# A helical minibinder against a bacterial pre-16S rRNA nuclease

The starting design was a 93-residue helical minibinder that rested its first two helices against the target, a putative bacterial pre-16S rRNA nuclease. None of these binders was made or assayed, so every structure and binding effect is a prediction.

Target sequence: MTGYIILDNFTKYNKKNLLAIDYGQKVIGLALFCPGRDPFPLPAGRIINKDEDQVIKDLQSFIDEEFVEVIILGIPHLLDGTVTKMTIKMLDFGTNLKANFPTLEVVYQDETLTTFEAEDRMKKDPRYNFKVNPKEIDALSAVIILEDFIGKK

Starting binder: DRERELREIARDRRRFELFVERASSAEAQERIAESVRIRAEELRAVYDPDDPEQERIREQARRLAARLPDDDGLGREARQALLDMADGADSLQ

Binder helix 1 ran from the target's Phe67 and Glu66 across Leu42 to Phe40. Helix 2 lay along the target loop bearing Arg37 and Pro39, and the turn between the helices met the target loop from Pro126 to Asn129. Each mutant was built on, and compared with, the best design so far, called the template.

## Helix 2 and the target loops

The first mutation, Ile32Tyr, replaced a binder side chain that lay against the target's Pro39 and Phe40. Predicted binding deteriorated sharply. No reliable pose emerged, but a large ring with a polar tip may have been too much for this nonpolar patch.

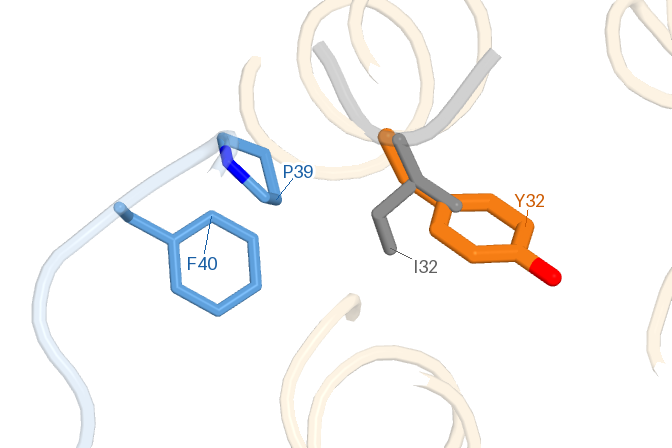
Ile32Tyr beside target Pro39 and Phe40, with the old side chain gray, the new one orange and target residues blue. Each close-up shows one of several predicted models, with close polar atoms joined by dashes; some don't hold up in repeat predictions, and the text doesn't count them.

The next mutant combined Glu8Gln, Glu27Ala and Arg31Gln. Glu8 had touched target Phe67, Glu27 and Arg31 had met target Arg127, and Arg31 had also rested on target Pro39 and hydrogen-bonded to its backbone. The modelled complex seemed far more loosely bound. It had no dependable pose, and no single mutation could be blamed.

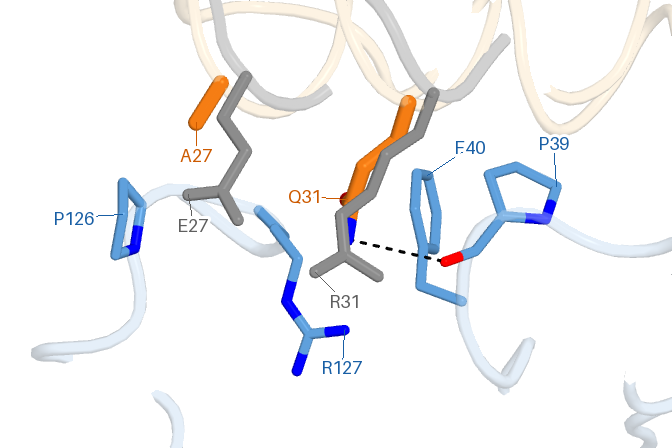
Arg31Gln and Glu27Ala with target Pro39, Phe40, Pro126 and Arg127.

## Helix 1 and the turn

Binder Arg7, which lay on target Phe67 and hydrogen-bonded to the backbone of target Asp64, was changed by Arg7Phe. The binder was predicted to bind more loosely. Its placement was uncertain, though a rigid, uncharged ring may have been a poor fit so near the target's acidic residues.

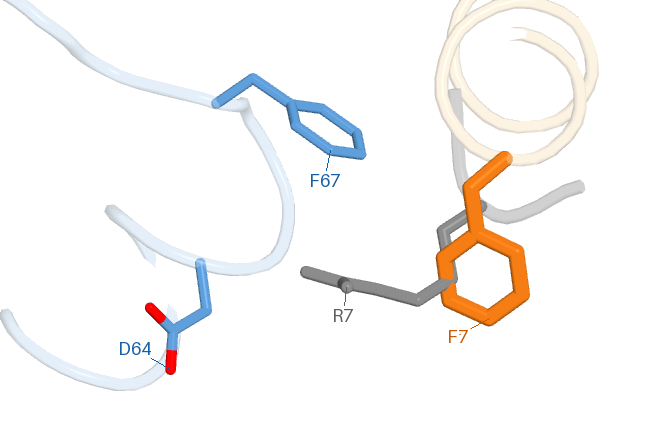
Arg7Phe, laid onto the earlier pose, with target Asp64 and Phe67.

Arg15His altered a residue that touched the target's Leu32 and Leu42 and formed salt bridges with its Asp38 and Glu66. Predicted binding improved, and this mutant became the template. His15 kept the Leu42 contact and hydrogen-bonded to Glu66. A compact polar ring apparently suited this boundary between nonpolar and acidic surface, even without the salt bridges.

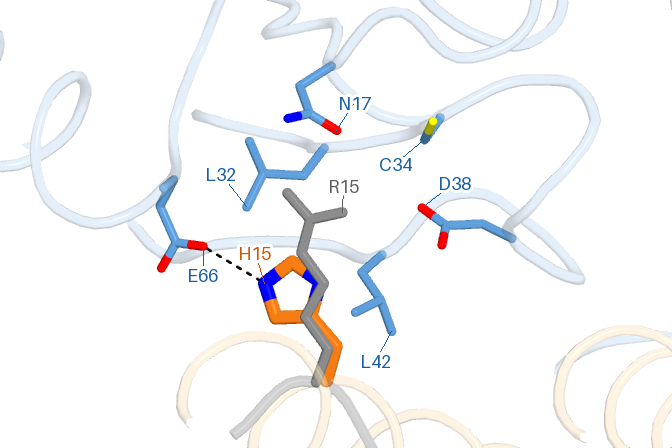
Arg15His with target Leu32, Asp38, Leu42 and Glu66.

Arg7Lys, Arg22Leu and Leu82Phe came together. Arg7 had met target Asp64 and Phe67, Arg22 now touched target Pro43 and Phe130 and paired with Glu136, and Leu82, in helix 4, had no lasting target contact. The modelled complex seemed more tightly bound, and all three were carried forward. Lys7 stayed on Phe67, and Phe82 remained off the interface. Leu22 nestled among target Phe40, Pro43 and Phe130 and made a backbone hydrogen bond with Asn129, while binder Ser24 gained hydrogen bonds to the backbone of target Arg127. A better-seated turn may have helped, but the credit could not be divided.

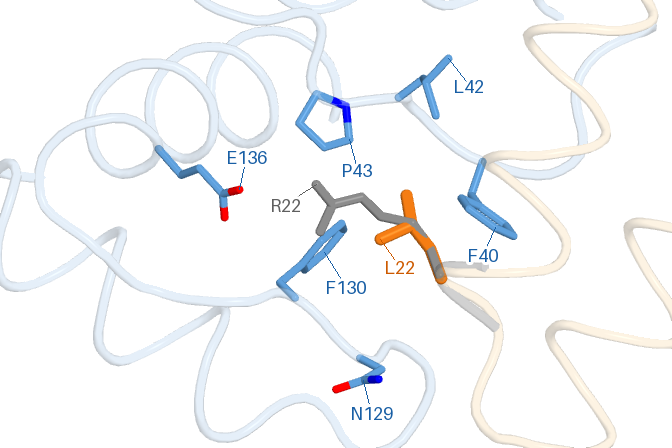
Arg22Leu with target Phe40, Pro43, Asn129, Phe130 and Glu136.

Ser25Tyr enlarged a turn residue that rested against target Arg127. The binder was expected to bind much more loosely. No trustworthy pose was found; plausibly a ring could not fit where the two backbones came so close.

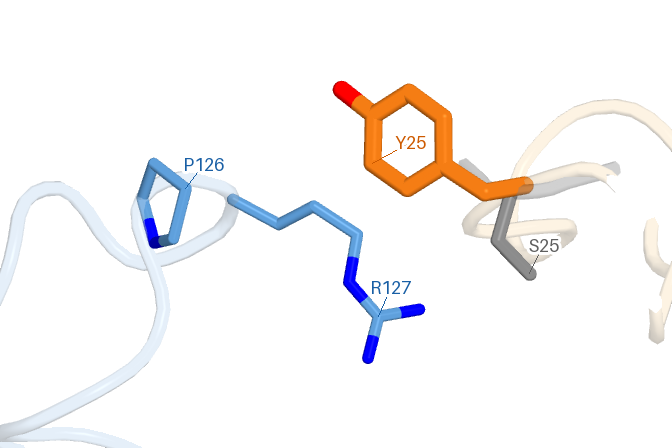
Ser25Tyr with target Pro126 and Arg127.

His15Arg put arginine back where histidine had touched target Leu42 and hydrogen-bonded to Glu66. Computed binding deteriorated. Arg15 reached the target's Leu32, Leu42 and Asp38 but no longer bonded to Glu66, and binder Ser24 lost its hold on target Arg127 and Tyr128. The preference for histidine thus held in a second background.

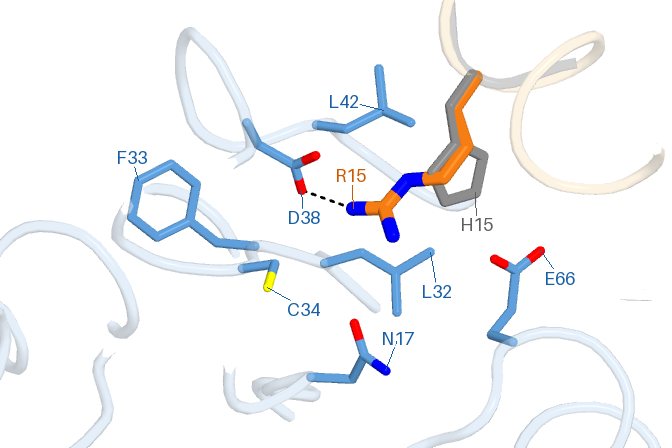
His15Arg with target Leu32, Asp38, Leu42 and Glu66.

## Around the target's Phe67, Phe40 and Leu42

One mutant carried Arg4Lys, Glu8Met and Ile32Ala. Arg4 and Glu8 had lain on target Phe67, and Ile32 on target Pro39 and Phe40. The predicted complex seemed far more loosely bound. Lys4 and Met8 still touched Phe67, whereas Ala32 reached only Pro39. The lost cover over Phe40 was a possible cause, though it was not tested alone.

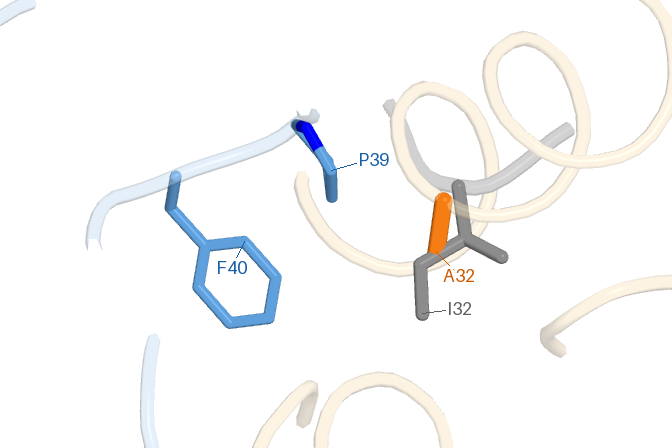
Ile32Ala with target Pro39 and Phe40.

His15Val put a small, branched side chain in place of the ring that met target Leu42 and Glu66. The binder was predicted to bind much more loosely. Val15 kept Leu42, but the pose shifted and binder Arg11 lost its hydrogen bond to the Glu66 backbone. Nonpolar contact alone seemed insufficient here: like the reversion to arginine, valine left Glu66 without its bond to position 15.

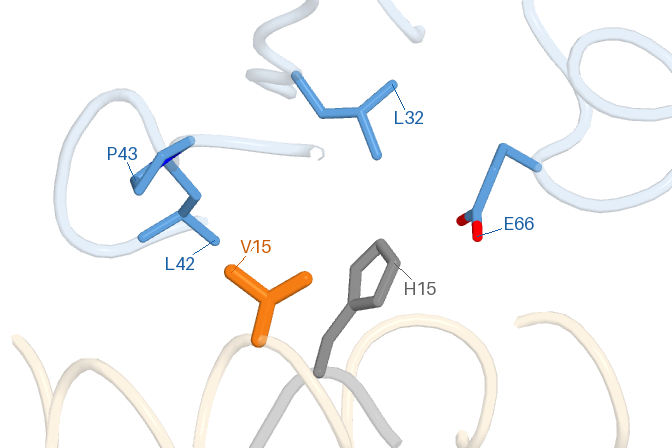
His15Val with target Leu32, Leu42, Pro43 and Glu66.

Lys7Ile replaced the lysine lying on target Phe67. Predicted binding deteriorated greatly. Ile7 still touched Phe67, but far along the binder, Leu22 and Ser24 lost hydrogen bonds to target Asn129 and Arg127. The local contacts did not explain this. Taken with the phenylalanine mutant, it suggested that position 7 preferred a flexible, positive side chain.

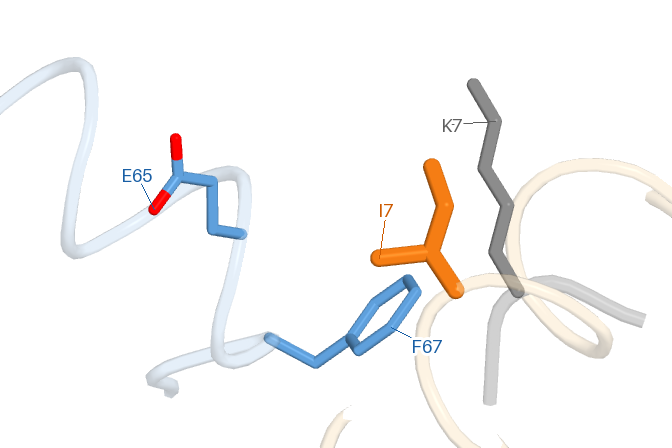
Lys7Ile with target Glu65 and Phe67.

Glu8Gln, this time alone, removed the charge from another residue on target Phe67. The modelled complex seemed more tightly bound, and the mutant became the template. Gln8 kept that contact, and binder Asp12 regained a salt bridge with target Arg37, although binder Glu42 lost one with target Lys15. A neutral amide was perhaps easier to place against an aromatic ring near acidic residues. This also pointed to Glu27Ala or Arg31Gln as the likelier trouble in the earlier combination.

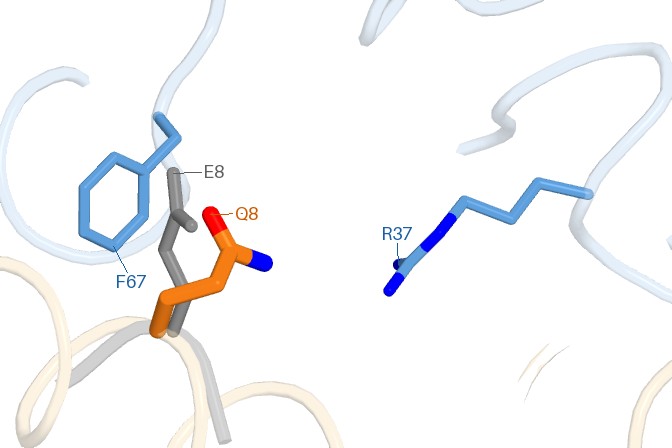
Glu8Gln with target Arg37 and Phe67.

## The loops at target Pro39 and Arg127

Arg31Leu changed a residue that rested on target Pro39 and hydrogen-bonded to Tyr128, close to the like charge of target Arg127. The binder was expected to bind far more loosely. The pose moved, Leu31 only grazed target Tyr128 and Leu140, and binder Leu22 and Ser24 lost hydrogen bonds to the target backbone. Arginine's reach and polar tip probably outweighed any repulsion.

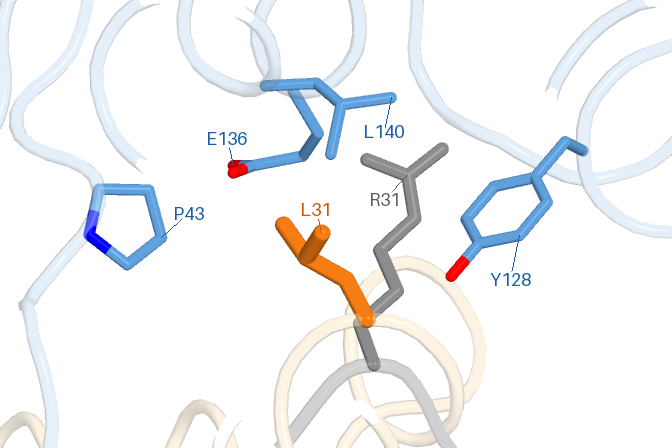
Arg31Leu, with the old binder laid onto the new pose, near target Pro43, Tyr128, Glu136 and Leu140.

Leu22Arg reverted the residue that touched target Phe40 and Phe130 and shared a backbone hydrogen bond with Asn129. Predicted binding remained comparable, and leucine stayed. Arg22 lay on target Phe40 and Pro43 and paired with Glu136, apparently trading one set of contacts for another. Arg22Leu alone was therefore unlikely to explain the earlier gain.

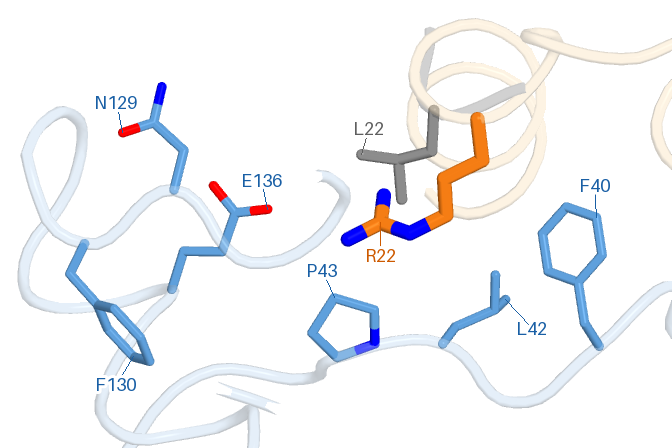
Leu22Arg with target Phe40, Pro43, Asn129, Phe130 and Glu136.

Glu42Trp replaced the helix 2 glutamate that formed a salt bridge with target Arg37. The computed complex seemed much more loosely bound. In a shifted pose, Trp42 settled on target Asp8, Phe10 and Gly151, while binder Leu22 left target Asn129 and Phe130. The new packing presumably could not repay the lost charge pair and displaced turn.

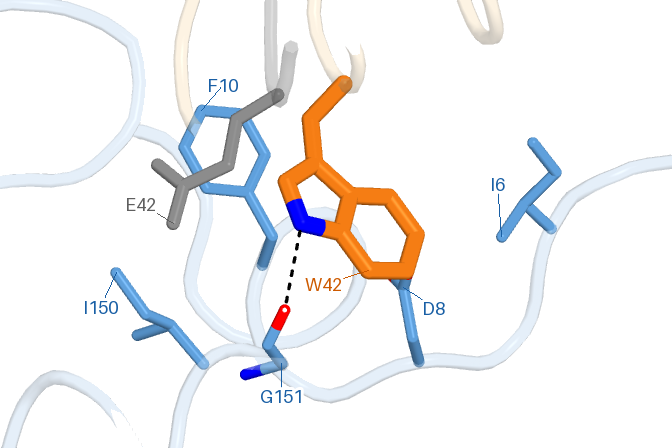
Glu42Trp, with the old binder laid onto the new pose, near target Asp8, Phe10 and Gly151.

## Helix 4 and the two contact helices

Leu74Ala shortened a helix 4 residue with no sustained target contact. The binder was predicted to bind tighter, and the mutation was kept. Ala74 also stayed clear of the target, and binder Ser24 merely stopped packing against target Tyr128, so the contacts offered no explanation.

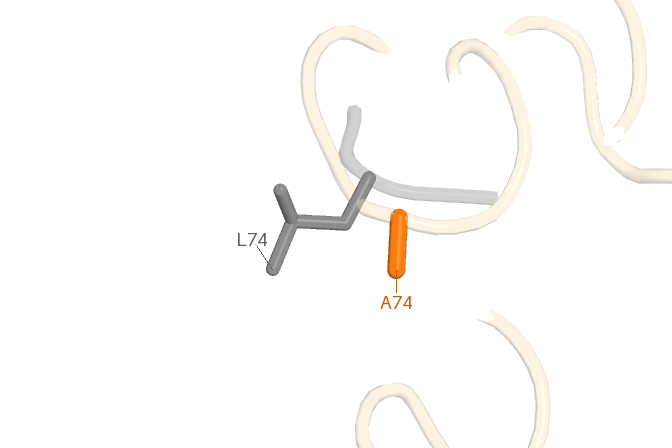
Leu74Ala, with no target residue close enough to be drawn.

Arg11Asp, Glu27Asp and Ile32Val were then combined. Arg11 had lain on target Glu66 and Phe67, bonding to both the side chain and backbone of Glu66. Glu27 had paired with target Arg127, and Ile32 had covered target Pro39 and Phe40. Predicted binding deteriorated severely, leaving no credible pose. An aspartate facing Glu66 could have been repelled, but either shortened side chain might also have contributed.

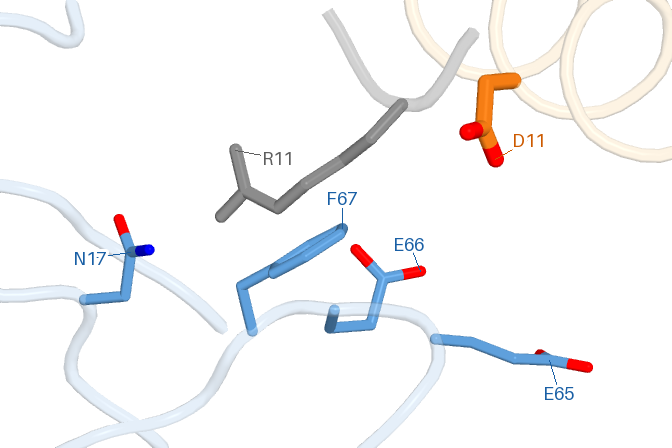
Arg11Asp, laid onto the earlier pose, with target Asn17, Glu65, Glu66 and Phe67.

Gln8Met exchanged the amide resting on target Phe67 for a nonpolar chain. The modelled complex seemed just as tightly bound, and glutamine stayed. Met8 kept the contact, suggesting that either neutral chain served. Methionine was thus an unlikely culprit in the earlier mutant with Arg4Lys and Ile32Ala.

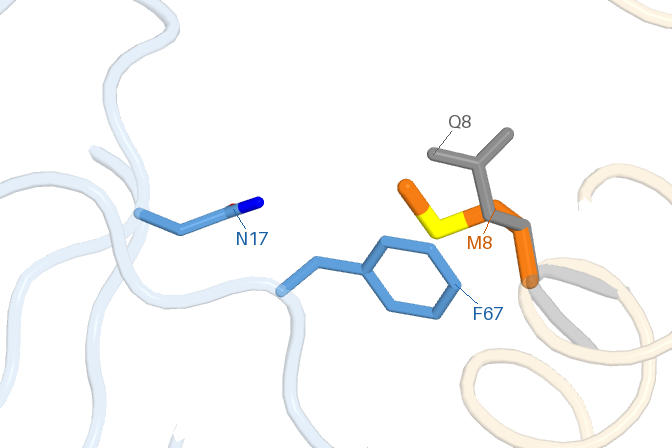
Gln8Met with target Asn17 and Phe67.

## What the target wanted from a binder

The best design carried Arg7Lys, Glu8Gln, Arg15His, Arg22Leu, Leu74Ala and Leu82Phe. It was predicted to bind far better than the start, with a confidently modelled interface.

Final binder: DRERELKQIARDRRHFELFVELASSAEAQERIAESVRIRAEELRAVYDPDDPEQERIREQARRLAARLPDDDGAGREARQAFLDMADGADSLQ

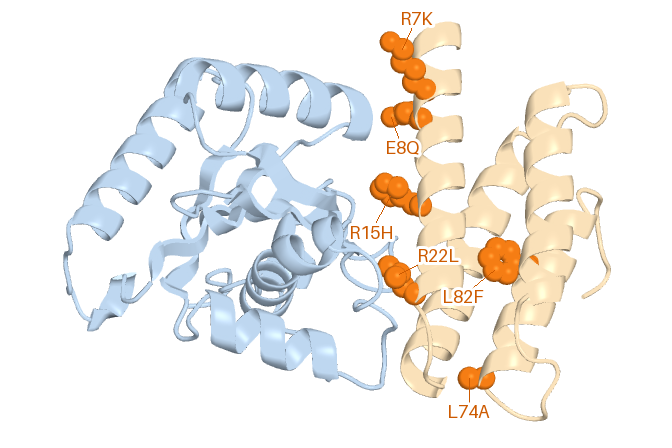
The final complex, with the target pale blue, the binder pale orange and side chains that differ from the start as orange spheres.

Along binder helix 1, the predictions favored a flexible, positive residue at position 7 and neutral glutamine or methionine at 8, both on target Phe67. They favored histidine at 15, spanning target Leu42 and Glu66, and accepted leucine or arginine at 22. Binder Arg11 and Arg14 paired with target Glu66, and binder Leu18 and Phe19 covered target Leu42, though none was varied alone.

In the binder's turn and helix 2, the predictions favored a small residue at 25, with Ser24 bonded to the target backbone around Arg127. They also favored arginine at 31, isoleucine at 32 over target Pro39 and Phe40, and glutamate at 42 facing target Arg37. The changes to avoid were large aromatic rings at binder positions 7, 25, 32 and 42, and branched nonpolar residues at 7, 15 and 31. Every mutant that shrank Ile32 also fared badly in the predictions, although each carried other mutations too.